# Fitting an antibody to the loops of a bacterial toxin

Loops mix greasy side chains with exposed backbone and charged groups, so a binder must cover the nonpolar parts without stranding the polar ones. That is the problem posed by this site on a toxin from the Cyanobacteriota/Melainabacteria group, where an antibody Fv meets several loops, the C-terminal tail and neighboring bits of helix and strand. The structures and binding effects described here are a prediction model's presumably reasonable guesses, and none has been measured.

Target: MSRLKFANTARKDLQQIHDFISEDNEVAAERVIDSLESRCRTLVDMPHVGRKRDELAPGLRSVTQGNYVILYISTASGVFIVRVLHSKMDIENIPLFDS

Starting design: VH: QVQLQQSGAELVKPGASVKLSCKASGYTFTSFYMYWVKQRPGQGLEWIGEINPKDGNTNFNEKFKSKATLTVDKSSSTAYMQLSSLTSEDSAVYYCTRGFPFYYWGQGTLVTVSA VL: DIQMTQSPASLSVSVGETVTITCRASENIDAELAWYQQKQGKSPQLLVYAADYVLDGVPSRFSGSGSGTQYSLKINSLQSEDFGSYYCQHLYSSPYTFGGGTKLEIK

Numbering runs sequentially along each chain, without an antibody numbering scheme. Antibody residues are labeled heavy or light. Each candidate is built on and compared with the reference, the best design so far.

## The light-chain loops

The first candidate, light Y96N, replaces a CDR-L3 tyrosine that hydrogen-bonds to the toxin's Asp98. Predicted affinity holds steady, and the reference stays. The asparagine only grazes toxin Ser99, which gains hydrogen bonds from heavy Glu50 and light Ser94, while heavy Glu50 no longer lies near the like charge of toxin Asp98. These gains may offset the lost bond.

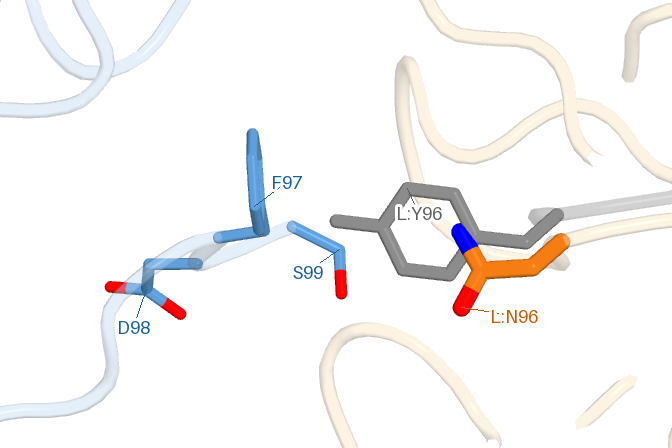
Light Y96N beside toxin Phe97, Asp98 and Ser99, with the old side chain gray, the new one orange and the target's residues blue. Dashes in these pictures mark polar contacts in a single prediction; the text goes by what most predictions agree on, which may be fewer bonds.

In CDR-L2, light D52E lengthens an aspartate that hydrogen-bonds to toxin Thr75 and to both the side chain and backbone of Ser77, while resting against Ala76. Predicted affinity falls. Glutamate keeps the bonds to toxin Ser77 but loses the Thr75 bond and the Ala76 contact. The charge is unchanged, so this turn probably needs the shorter reach.

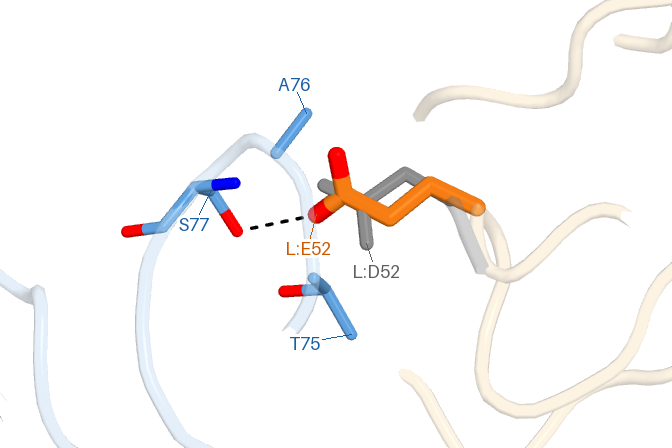
Light D52E with toxin Thr75, Ala76 and Ser77.

Light S93N alters a CDR-L3 serine with no steady hold on the target. There is no real change in predicted affinity. The asparagine merely brushes toxin Asn8, apparently too lightly to matter.

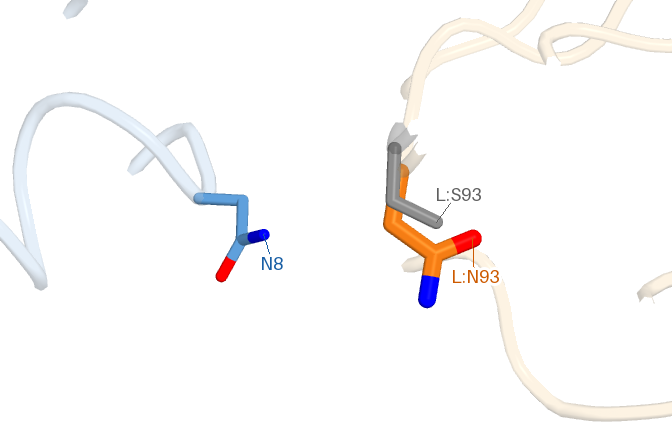
Light S93N near toxin Asn8.

## CDR-H3 and the neighboring light chain

Heavy P101I and light D52P come together, replacing a CDR-H3 proline that lies against toxin Pro58 and the aspartate bonded to toxin Thr75 and Ser77. Predicted affinity falls steeply, and the model cannot place the antibody reliably. Proline cannot supply the aspartate's hydrogen bonds, a plausible cause, though either substitution could contribute.

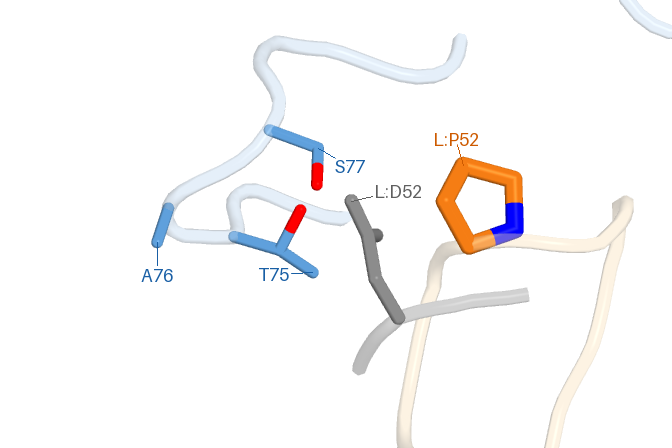
Light D52P at toxin Thr75, Ala76 and Ser77.

Heavy F100T exchanges a CDR-H3 phenylalanine, in contact with toxin Phe97, for a small polar residue. Predicted affinity rises, making this the new reference. Threonine still touches toxin Phe97 and adds a hydrogen bond to its backbone. Heavy Pro101 trades toxin Pro58 for Phe97, light Tyr49 also reaches Phe97, and light Tyr53 picks up Pro58. Removing the bulky ring may let the toxin's own ring settle between the two chains.

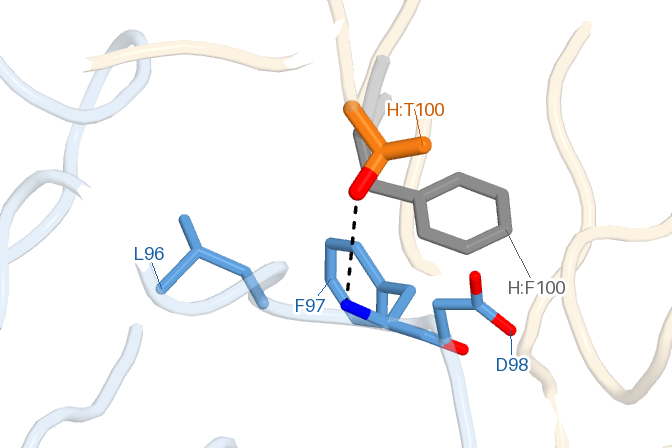
Heavy F100T beside toxin Leu96, Phe97 and Asp98.

Light Y49R changes a framework tyrosine that hydrogen-bonds to the backbone of toxin Pro58 and lies against Pro58, Ile73 and Phe97. The result is a large fall in predicted affinity. The antibody shifts, and arginine retains only the toxin Ile73 contact. Heavy Thr100 and Pro101 lose their packing on toxin Phe97, although heavy Phe32 now reaches it. A flexible, charged chain seems a poor replacement for a flat ring in this nonpolar cluster.

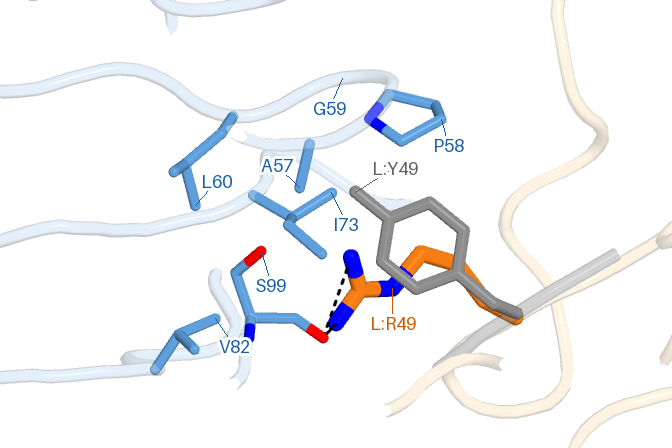
Light Y49R among toxin Ala57, Pro58, Gly59, Leu60 and Ile73.

Light Y92F removes the hydroxyl from a CDR-L3 tyrosine that leans on toxin Asn8. Predicted affinity stays level. Phenylalanine makes the same contact, suggesting that the hydroxyl adds little.

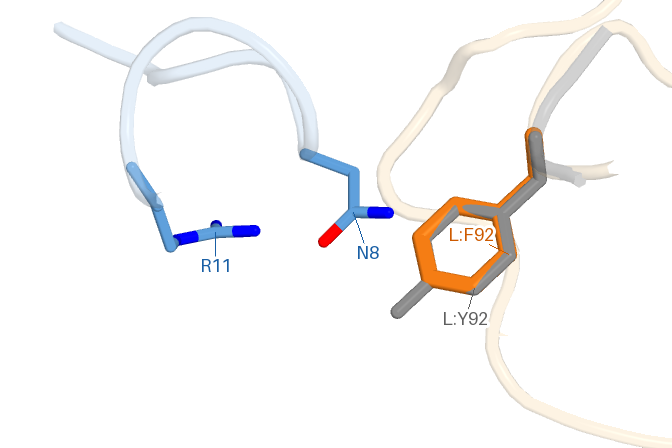
Light Y92F with toxin Asn8 and Arg11.

Light Y49I puts a branched hydrocarbon in place of the tyrosine spanning toxin Pro58, Ile73 and Phe97. Predicted affinity falls sharply, with no trustworthy binding arrangement to inspect. Taken with the arginine result, this suggests that hydrophobicity alone is insufficient, and that the position needs tyrosine's shape, its hydroxyl or both.

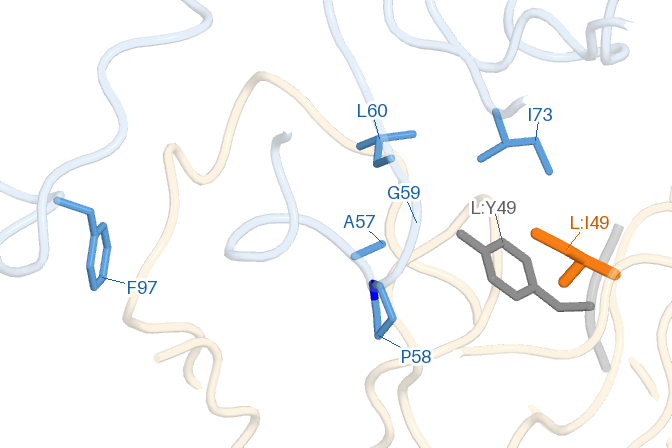
Light Y49I near toxin Pro58, Gly59, Ile73 and Phe97.

## The rim and the Ser77 turn

In CDR-H2, heavy N52Q extends an asparagine that only skims toxin Asn93. The predicted affinity is essentially unchanged. Glutamine skims the same residue, so its extra length appears to find nothing useful.

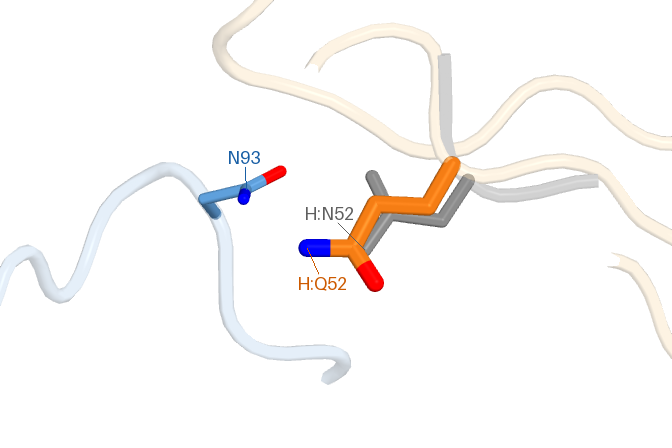
Heavy N52Q beside toxin Asn93.

The next candidate pairs heavy R98Q, at a CDR-H3 arginine in faint contact with toxin Glu55 and Leu56, with light D52G, at the aspartate holding the toxin's Ser77 turn. Predicted affinity falls a long way, and the pose becomes uncertain. Glycine has no side chain to bond with the turn, which fits the other results at light position 52. The arginine could also matter, perhaps by supporting its own loop, and the two effects cannot be separated.

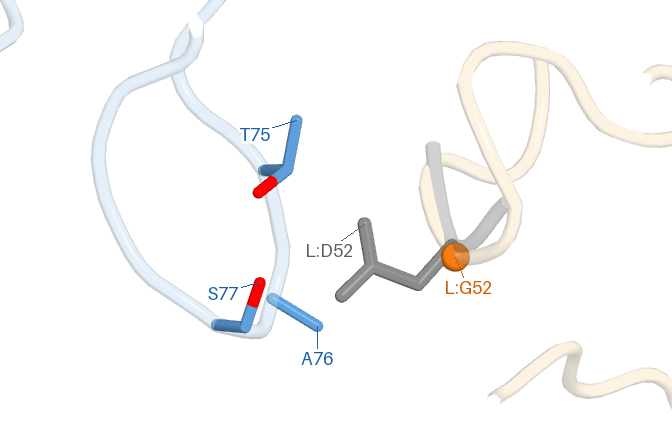
Light D52G, laid onto the earlier design's pose, with toxin Thr75, Ala76 and Ser77.

Light S93G strips the side chain from a serine that now just grazes toxin Ser99. Predicted affinity neither rises nor falls appreciably. Glycine sits marginally against toxin Phe97 and Ser99. With serine, asparagine and glycine all comparable, this position seems to contribute little.

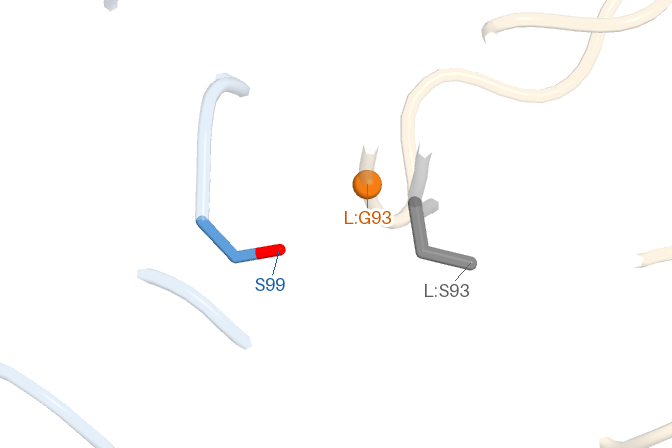
Light S93G near toxin Ser99.

## Along the toxin's tail

Heavy Y33L and heavy P101I replace a CDR-H1 tyrosine resting on toxin Pro95 and the proline against toxin Phe97. Predicted affinity falls for the pair. Both contacts survive, and isoleucine also reaches toxin Ala57. However, heavy Thr100 lets go of toxin Phe97 and bonds to the backbone of Leu56 instead, while light Glu32 loses toxin Ala7. A disturbed CDR-H3 or the missing ring could be responsible.

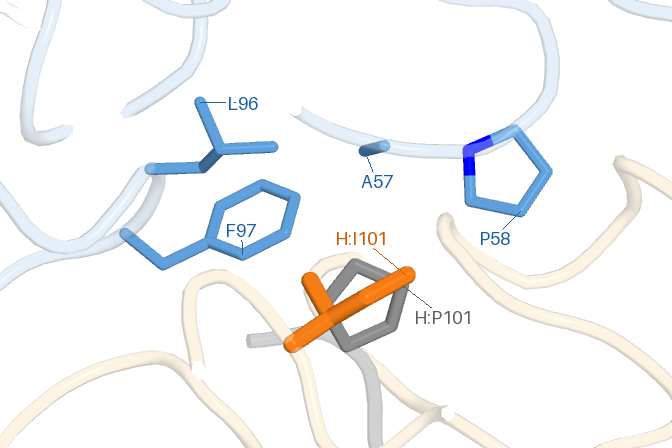
Heavy P101I with toxin Ala57, Pro58, Leu96 and Phe97.

Heavy Y33F takes only the hydroxyl from the tyrosine on toxin Pro95. This leaves predicted affinity about where it was. Phenylalanine covers the same proline, so the ring is probably the useful part.

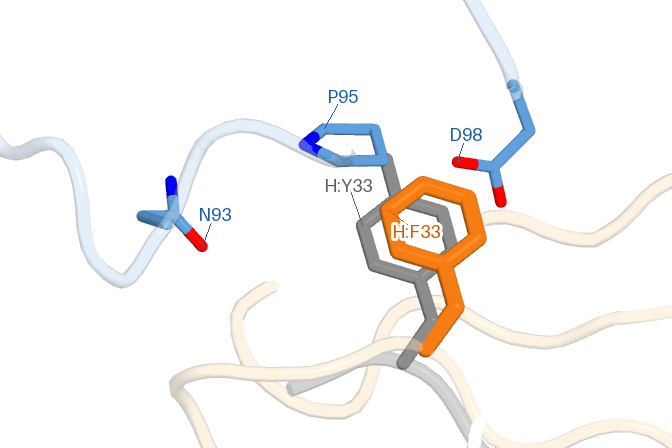
Heavy Y33F beside toxin Asn93, Pro95 and Asp98.

Light Y96N returns, now in a reference carrying heavy Thr100, where the tyrosine both hydrogen-bonds to and presses against toxin Asp98. This time predicted affinity rises, and the candidate becomes the reference. Asparagine touches toxin Asp98 and Ser99 only lightly, so the contacts do not explain the gain. Since the same substitution was neutral alongside heavy Phe100, its value may depend on how the tail sits.

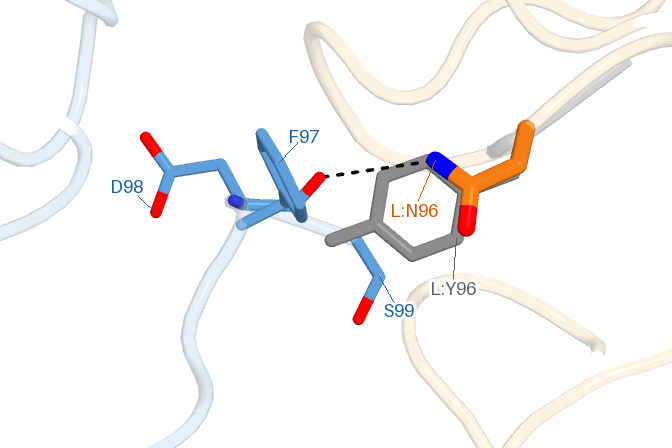
Light Y96N with toxin Phe97, Asp98 and Ser99.

Heavy Y33N swaps the ring on toxin Pro95 for a short amide. A fall in predicted affinity follows. Asparagine loses the proline and barely reaches toxin Ser99. Aromatic faces pair well with proline rings, which would explain why phenylalanine serves here and asparagine does not.

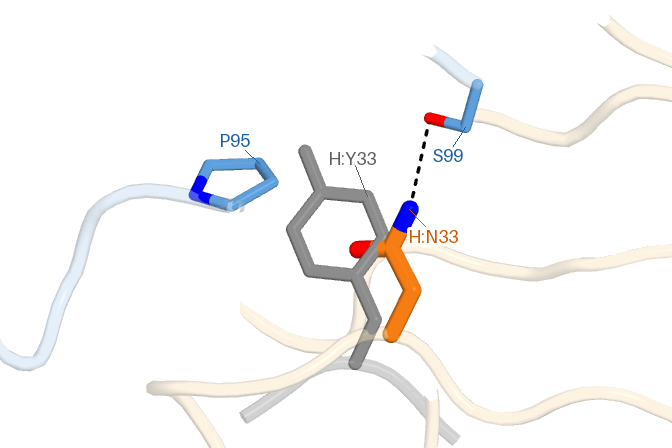
Heavy Y33N near toxin Pro95 and Ser99.

## Around the Pro58 loop

Heavy Y35D replaces a CDR-H1 tyrosine that scarcely touches toxin Ser99, while light L55V shortens a CDR-L2 leucine lying against toxin Pro58. Together they make predicted affinity rise, and both enter the reference. Valine keeps the proline contact, and aspartate has no steady partner on the target. The backbone of light Tyr92 gains a hydrogen bond to toxin Asn8, and light Ser94 gains one to the backbone of toxin Ser99, while light Glu32 loses toxin Phe97. The benefit may be an indirect improvement in fit, and neither substitution can be credited alone.

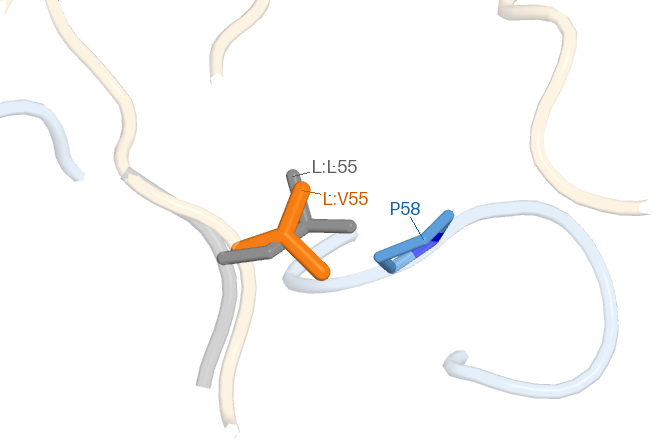
Light L55V against toxin Pro58.

Light Y49F and light Y53G alter two neighboring tyrosines. The first bonds to the backbone of toxin Pro58 and contacts Pro58, Ile73 and Phe97, and the second covers toxin Pro58, Gly59, Ile73 and Thr75. Predicted affinity falls drastically, and no dependable pose emerges. Losing a hydrogen bond and an entire ring plausibly undoes this patch, but the pair does not show whether light Y49F alone would be tolerated.

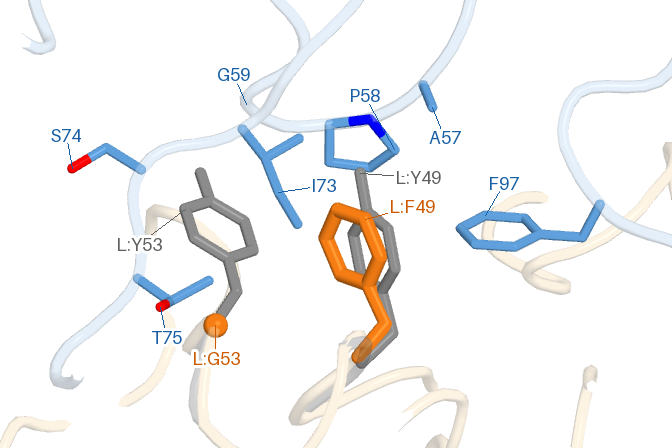
Light Y49F and light Y53G around toxin Pro58, Gly59, Ile73, Thr75 and Phe97.

## What the site asks of a binder

The best design carries heavy Y35D and F100T with light L55V and Y96N. Its predicted affinity is far above that of the start, and its interface is modelled with confidence.

Final design: VH: QVQLQQSGAELVKPGASVKLSCKASGYTFTSFYMDWVKQRPGQGLEWIGEINPKDGNTNFNEKFKSKATLTVDKSSSTAYMQLSSLTSEDSAVYYCTRGTPFYYWGQGTLVTVSA VL: DIQMTQSPASLSVSVGETVTITCRASENIDAELAWYQQKQGKSPQLLVYAADYVVDGVPSRFSGSGSGTQYSLKINSLQSEDFGSYYCQHLYSSPNTFGGGTKLEIK

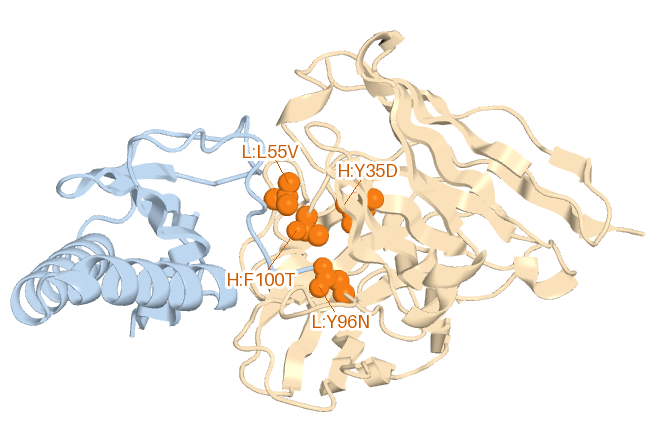
The whole final complex, with the target pale blue, the binder pale orange and the side chains that differ from the start as orange spheres.

The predictions favor aromatic cover for toxin Pro58, Ile73 and Phe97, centered on light Tyr49 with light Tyr53 alongside. They also favor a short carboxylate at light position 52 for the toxin's Thr75 to Ser77 turn, and a ring, tyrosine or phenylalanine, at heavy position 33 for toxin Pro95. The salt bridge from light Asp30 to toxin Arg11 and the bond from light Glu32 to the backbone of toxin Asn8 appear in both the starting and final models, but neither position is tested.

Near the tail, the predictions prefer smaller polar residues, threonine at heavy position 100 and, with it, asparagine at light position 96. Room may matter more than any single bond, since heavy Thr100 no longer makes a notable target contact in the final model, where heavy Pro101, light Tyr49 and light Leu91 surround toxin Phe97. Heavy position 52 and light positions 92 and 93 tolerate the replacements tried. The changes to avoid, by these predictions, are replacing light Tyr49 with a nonaromatic residue, lengthening or removing the side chain of light Asp52, and leaving toxin Pro95 without its aromatic partner.